# Reading the interface of a minibinder against a DUF4924 protein

The binder covered a mostly helical surface of a DUF4924 domain-containing protein from a Cytophagales bacterium, where charged side chains lay among aromatic and aliphatic ones. The structures and binding outcomes described here were all computed, and none was measured.

Target sequence: MASLEDKRVQNISEYIIQVYQAEDLIRQHKFNLDALFAEHIDALGGSEEEKSQNRAWYTKVAHALEEEGSQEKGHLGRLDEYIKELNEIHFHLLRSDRVYRGHFDQAKLHINRHMQAHGGELSNPIQICLNGIFLFKSKRAKQEALTESDREGMHAFVELCSYLSYRYRSRHESNGSD

Starting binder, 78 residues in two helices: SPLIKKLKAVLIDEYEFLSGLLAKRSKRLTEAIQEVKDAEEEDEPDEKNVKRLKDAVKYIIESMEDAIKKMKDLAKAL

The two are predicted to dock like this:
Amino acid sequence: MASLEDKRVQNISEYIIQVYQAEDLIRQHKFNLDALFAEHIDALGGSEEEKSQNRAWYTKVAHALEEEGSQEKGHLGRLDEYIKELNEIHFHLLRSDRVYRGHFDQAKLHINRHMQAHGGELSNPIQICLNGIFLFKSKRAKQEALTESDREGMHAFVELCSYLSYRYRSRHESNGSD
Amino acid sequence: SPLIKKLKAVLIDEYEFLSGLLAKRSKRLTEAIQEVKDAEEEDEPDEKNVKRLKDAVKYIIESMEDAIKKMKDLAKAL
């Protein structure tokens, strides 16, 4: 719990991806959390404290999905709010930050390729990047084939989102030190 | 066991991915440090630009430290 909330503060994009992964896994087990725990927590190494924290994490996400009526599809609404803010920062930085423009230039061809293959809107490009990272991680977990272009796209998306998350953190820390 | 082999393969692939990111970030760090040096050595340095370039260096260092930490955690899990 604390380390996952630390990621929300330190790297919002990684937090969003981890929630997406939890949503997907919970749905695969049809909200049978005991089966999920046995297959994906208890089979791993780690202390009983770590296992307990992971169980609490999945329980929290599952309850939130049920409360929002999103058991079959979609994402927790709070994540959409974060992504909306990230898109606002993205468009601001495209006008004002040469370093960010460089990251975007590396990612834009891959954004277009992902959109052609899987859909999405250019008005919401950060959602496309996050979906691309999630898809890549999903394919890797299933040991599906990944091309060099897939790996290059993953690198470009991660670099863009990492810089964007750093600027998000800085924006939210501007009223205090660090 | 086939499940353990699958998990280890995923962890190894993540480790190699992070190693690639670290290498790219290291190259960018070298370039970013040079940009700061060049900007500071101009006859009339633009202080706002120098600060922006230094902030970029700080970001790169933090992102490399994060990648190294994740790689250490993955190595312990293997």

At the start, the binder's first helix laid Phe17 against the target's Met154, His155 and Val158, while its second placed Tyr59 against the target's Ser162, Tyr163 and Tyr166. Each design was built from and compared with the incumbent, the best design so far.

## 1. A56N

A56N made the binder far more likely to bind, by the model, and became the incumbent. On the second helix, Ala56 had only grazed the target's Val99, whereas asparagine packed against it. Next door, binder Asp55 gained packing and a hydrogen bond with target Tyr166. The slightly larger side chain may have seated this stretch of helix better.

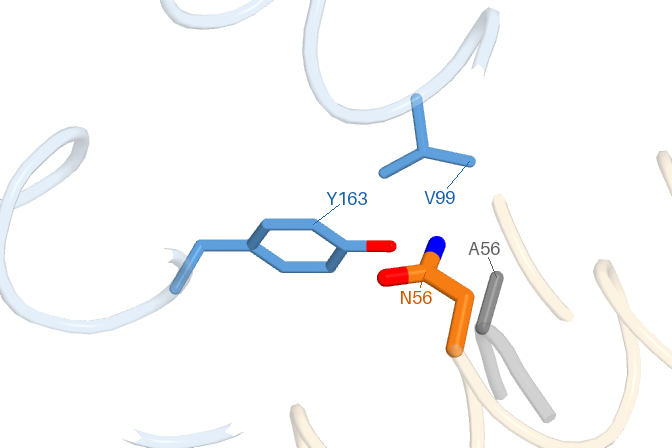
A56N beside target Val99 and Tyr163, with the old side chain in gray, the new one in orange and target residues in blue. Dashes in these pictures mark polar contacts in a single prediction; some don't hold up in repeat predictions, and the text doesn't count them.

## 2. L53D

With L53D, the modelled likelihood of binding stayed about level. This second-helix position exchanged a glancing contact with target Val99 for a salt bridge to target Arg98. Exposed charge pairs often gain little, because both partners give up water to form them. The incumbent stayed.

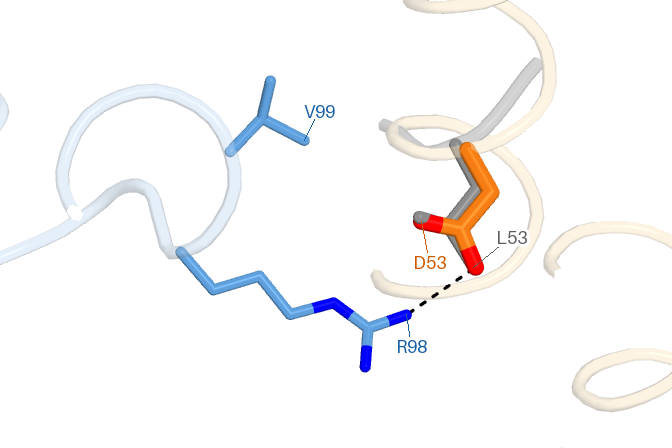
L53D with target Arg98 and Val99.

## 3. L3Q/L7F/L21F/L53V

The model rated L3Q/L7F/L21F/L53V far less likely to bind, and it was dropped. Binder position 3 lost target Glu39, and position 7 lost His40 and Leu44. Leu21 had packed against target His155, Val158 and Glu159, but phenylalanine kept only Glu159. Val53 merely brushed target Arg98. Thinner packing along the first helix was a plausible cause, though no single mutation could be blamed.

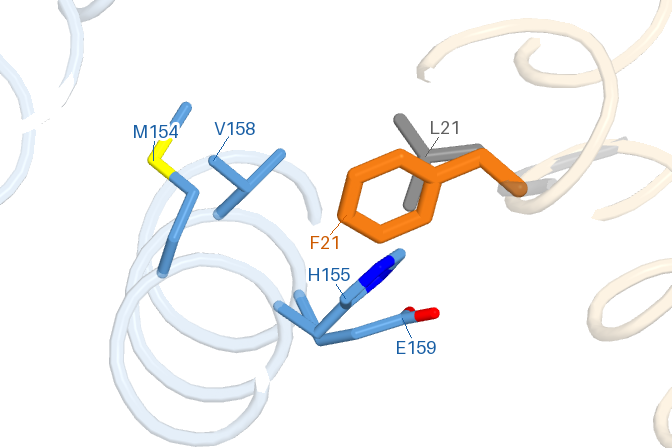
L21F with target Met154, His155, Val158 and Glu159.

## 4. L7R/A9K/N49E/L53D

L7R/A9K/N49E/L53D was more likely to bind, by the model, and all four mutations were carried forward. Binder Arg7 retained leucine's packing on target His40 and Leu44 and added a hydrogen bond to His40. Lys9, like the alanine before it, hardly reached target Gln143. On the second helix, Glu49 and Asp53 both formed salt bridges with target Arg98. That charge match may have helped, although L53D alone had not, and the gain belonged to the set.

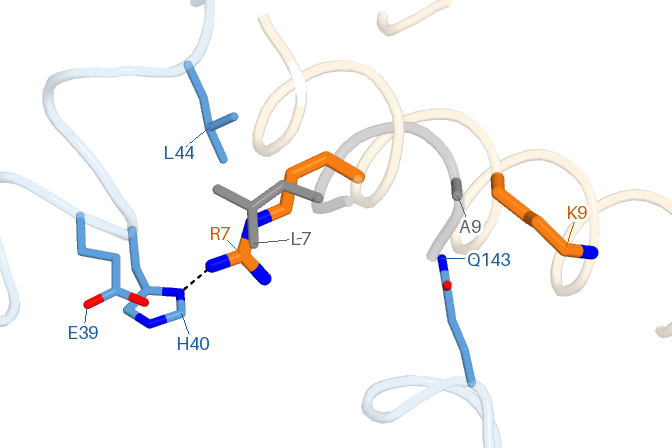
L7R and A9K with target Glu39, His40, Leu44 and Gln143.

## 5. R7L

Reverting with R7L left the binder about as likely to bind, by the model. Leucine now held no steady target contact, giving up both the His40 hydrogen bond and the packing, while binder Lys24 picked up target His155. Arginine therefore seemed unnecessary for the previous gain, though it remained in the incumbent.

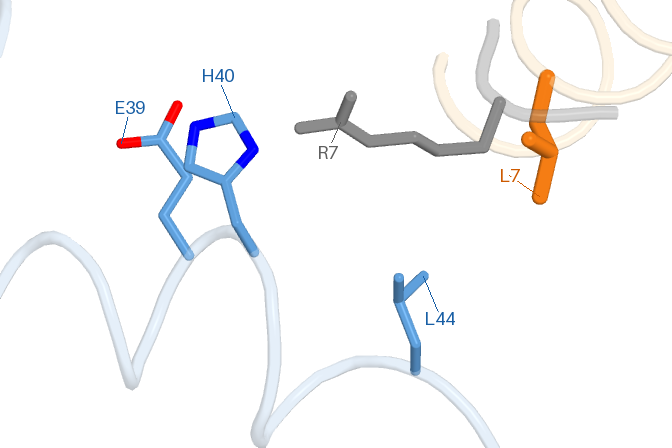
R7L with target Glu39, His40 and Leu44.

## 6. R7N/E14Y/R28S/Y59W

Predicted binding became far less likely with R7N/E14Y/R28S/Y59W. Binder Asn7 lost target His40, Tyr14 lacked glutamate's salt bridges to target Lys137 and Arg140, and Ser28 gave up a faint contact with target His103. Trp59 kept tyrosine's packing partners and reached His103, but binder Asp55 lost target Tyr166. The larger ring might have disturbed that area, although its effect was not isolated. The set was discarded.

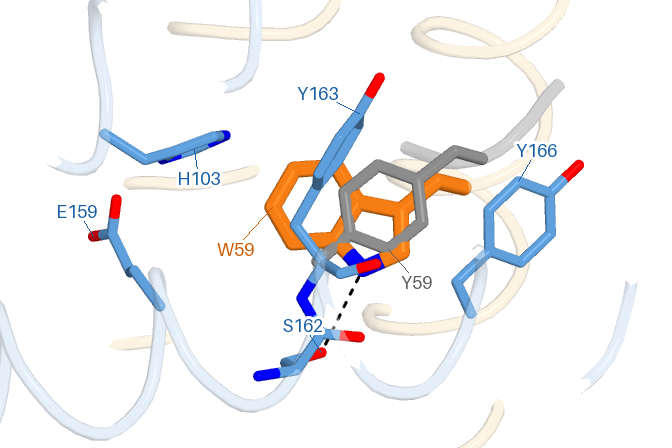
Y59W with target His103, Glu159, Ser162, Tyr163 and Tyr166.

## 7. F17Y

F17Y made little difference to the modelled chance of binding and was not kept. Tyrosine held on to target Met154 but traded His155 and Val158 for Arg140. Binder Lys76 and Ala77 also gained backbone hydrogen bonds to target Gly46 and Gly45. The site apparently tolerated an aromatic ring with a different set of neighbors.

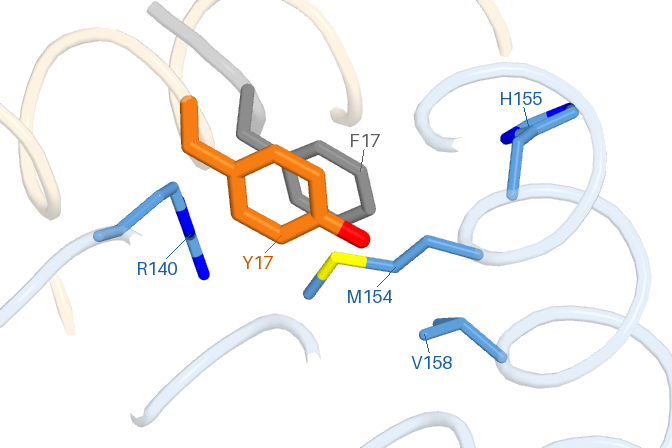
F17Y with target Arg140, Met154, His155 and Val158.

## 8. K8R

After K8R, the model found binding about as likely as before. Neither side chain at this first-helix position steadily touched the target, and the charge was conserved. Lys8 stayed.

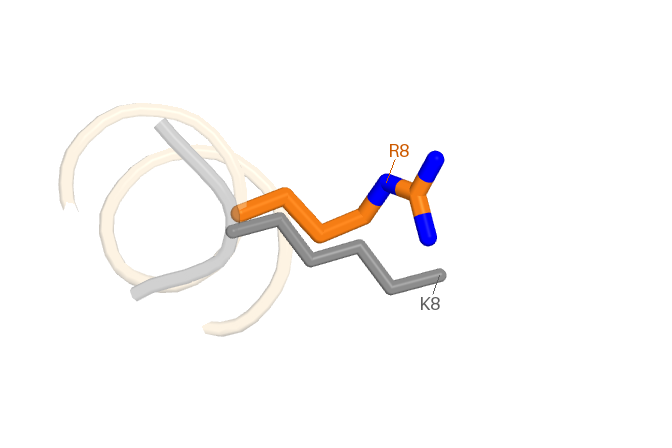
K8R, with no target residue close enough to be drawn.

## 9. E14A

E14A came out roughly even with the incumbent in predicted likelihood of binding. Alanine removed the salt bridges to target Lys137 and Arg140, while binder Lys6 and Val10 gained contacts with target Gln143, and binder Phe17 with target Phe136. Either the bridges contributed little or these contacts compensated. The binder retained Glu14.

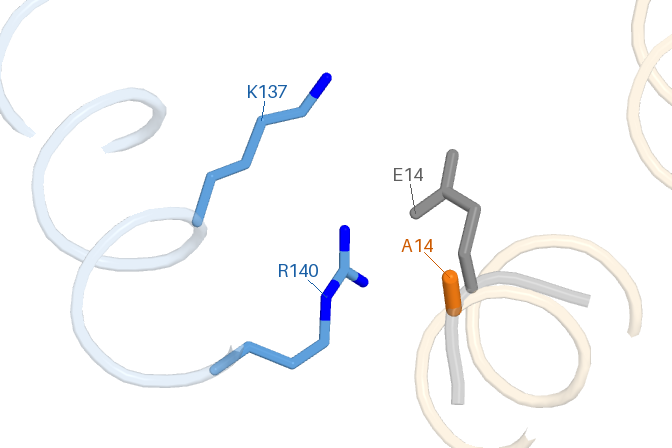
E14A with target Lys137 and Arg140.

## 10. K9E/L21R/E35D/D55L

By the model, K9E/L21R/E35D/D55L was less likely to bind, so the incumbent stood. Binder Glu9 hydrogen-bonded to target Gln143, Arg21 replaced packing on target His155 and Glu159 with Val158 packing and a Glu159 salt bridge, and Asp35 preserved the bridge to target Arg98. Leu55 packed on target Tyr166 and Arg167 but could not supply aspartate's hydrogen bond. Binder Phe17 also lost target Val158. These losses may have outweighed the new polar contacts.

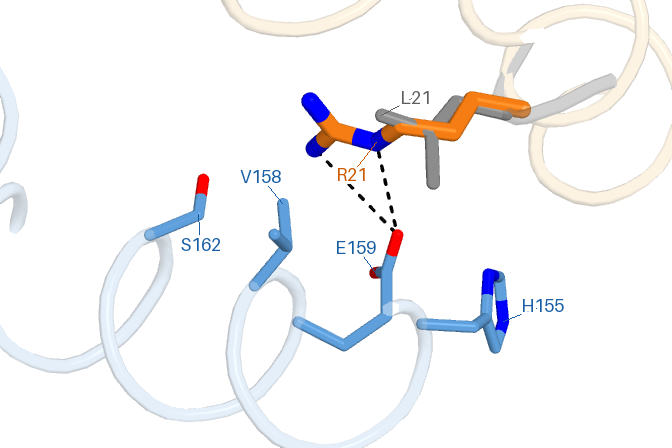
L21R with target His155, Val158, Glu159 and Ser162.

## 11. N56K

N56K left the binder far less likely to bind, by the model, and was rejected. Lysine still packed on target Val99, but binder Arg52 lost both Val99 and its salt bridge to target Asp97, and binder Glu35 lost target Arg98. A long, positive side chain probably fitted poorly between the binder's own arginine and this part of the target.

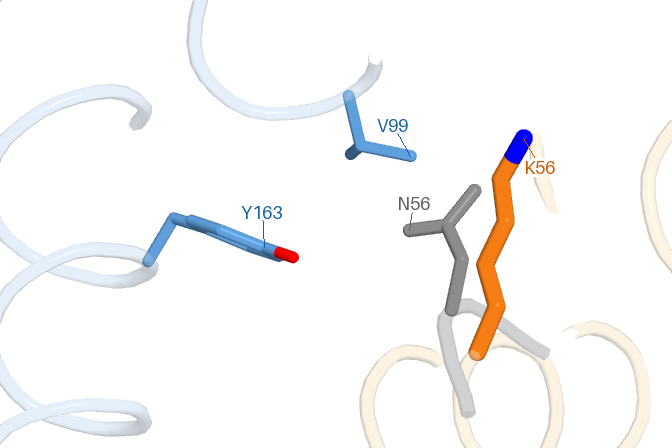
N56K with target Val99 and Tyr163.

## 12. R25H/R52K/Y59H/E62D

The modelled chance of binding fell with R25H/R52K/Y59H/E62D, and Arg25, Arg52, Tyr59 and Glu62 were retained. Binder His25, Lys52 and Asp62 lost salt bridges to target Glu159, Asp97 and Arg169, respectively. His59 kept the packing but lacked tyrosine's hydrogen bonds to target Ser162 and the Tyr163 backbone. Every replacement was shorter, so reduced reach was a reasonable collective explanation.

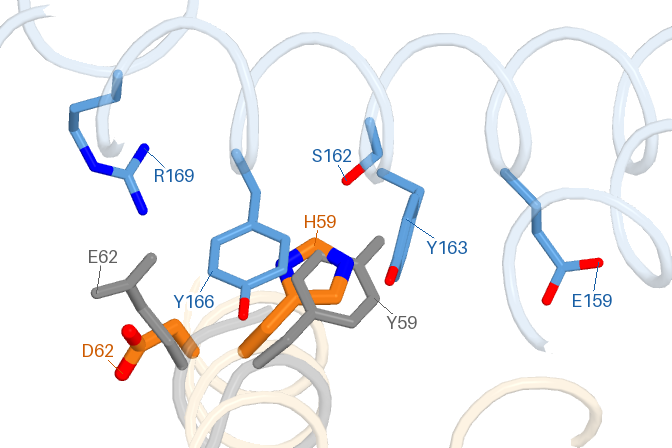
Y59H and E62D with target Glu159, Ser162, Tyr163, Tyr166 and Arg169.

## 13. D13G/F17V/K51I/S63D

D13G/F17V/K51I/S63D was far less likely to bind in the model and went no further. Binder Gly13 swapped packing on target Arg140 for a backbone hydrogen bond, and Val17 touched Arg140 and Met154 but lost His155 and Val158. Ile51 gave up a marginal contact with target Asp178, while Asp63 put negative charge near target Glu159. The missing ring, charge repulsion and glycine's poor helix propensity could all have contributed.

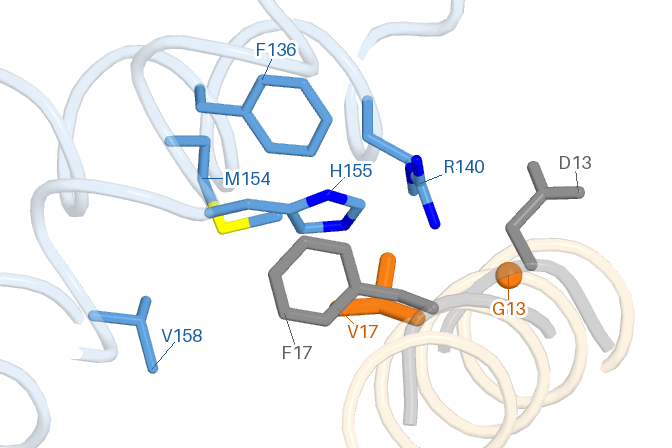
F17V and D13G with target Phe136, Arg140, Met154, His155 and Val158.

## 14. F17I

On its own, F17I made binding less likely, by the model, so Phe17 stayed. Isoleucine packed only on target Arg140, leaving Met154, His155 and Val158. Binder Asp13 and Glu14 also lost their packing on Arg140. Since tyrosine had been tolerated, this site seemed to need the reach or flat face of a ring, beyond simple hydrophobicity.

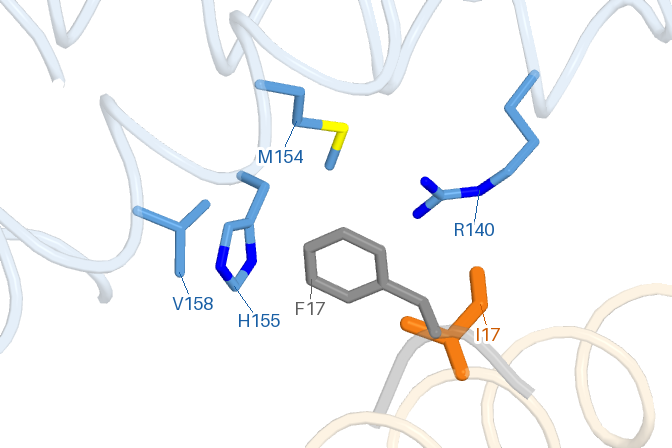
F17I with target Arg140, Met154, His155 and Val158.

## 15. N56H

The model judged N56H less likely to bind than the incumbent, which kept its asparagine. Histidine packed on target Val99, but binder Arg52 again lost target Asp97 and Val99. Together with the alanine and lysine results, this suggested a size preference: enough bulk to reach Val99 without crowding the neighbors.

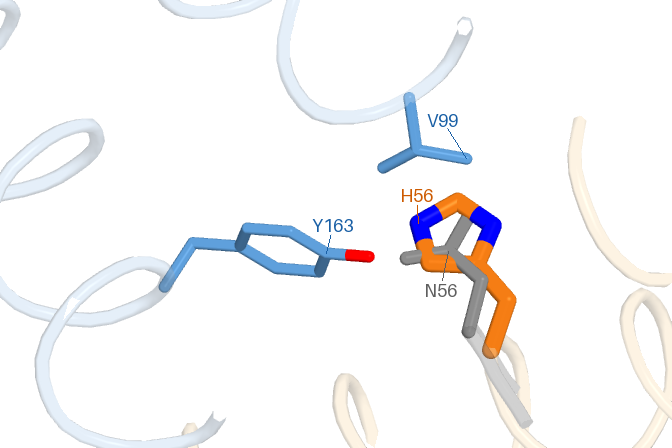
N56H with target Val99 and Tyr163.

## 16. R52F

R52F was about equally likely to bind, by the model, and was not adopted. Phenylalanine packed on target Asp97, Arg98 and Val99, giving up the Asp97 salt bridge but also removing a positive charge near target Arg167. Packing and relief from repulsion may have balanced the lost bridge.

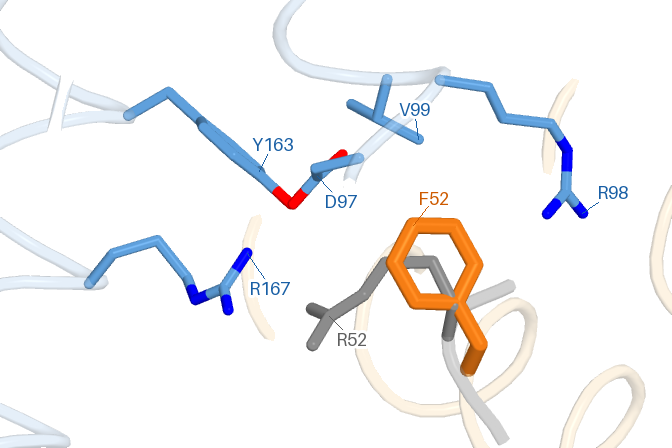
R52F with target Asp97, Arg98, Val99, Tyr163 and Arg167.

## The best design and what the target wants

The best design came from step 4 and carried L7R/A9K/N49E/L53D/A56N. It had a confidently predicted interface and was far more likely to bind than the starting design, by the model.

Final binder: SPLIKKRKKVLIDEYEFLSGLLAKRSKRLTEAIQEVKDAEEEDEPDEKEVKRDKDNVKYIIESMEDAIKKMKDLAKAL

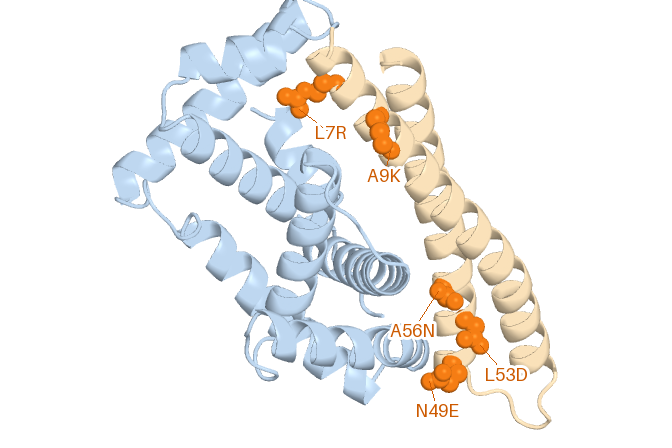
The final complex, with the target in pale blue, the binder in pale orange and side chains that differ from the start as orange spheres.

The predictions most clearly favored asparagine at binder position 56, against target Val99, and an aromatic ring at position 17, beside target Met154. They disfavored lysine or histidine at 56 and isoleucine at 17.

Evidence from combined mutations was less certain. It favored keeping binder Tyr59 and Asp55 against the target's Ser162, Tyr163 and Tyr166 patch, Leu21 against target His155 and Glu159, and acidic residues at binder positions 49 and 53 facing target Arg98. It also argued against shortening binder Arg25 and Glu62 or adding an acid near target Glu159.

Binder positions 7, 8, 14 and 52 each tolerated a single substitution. Individual salt bridges could come or go with little predicted effect, whereas the fit of the side chains at 17 and 56 mattered.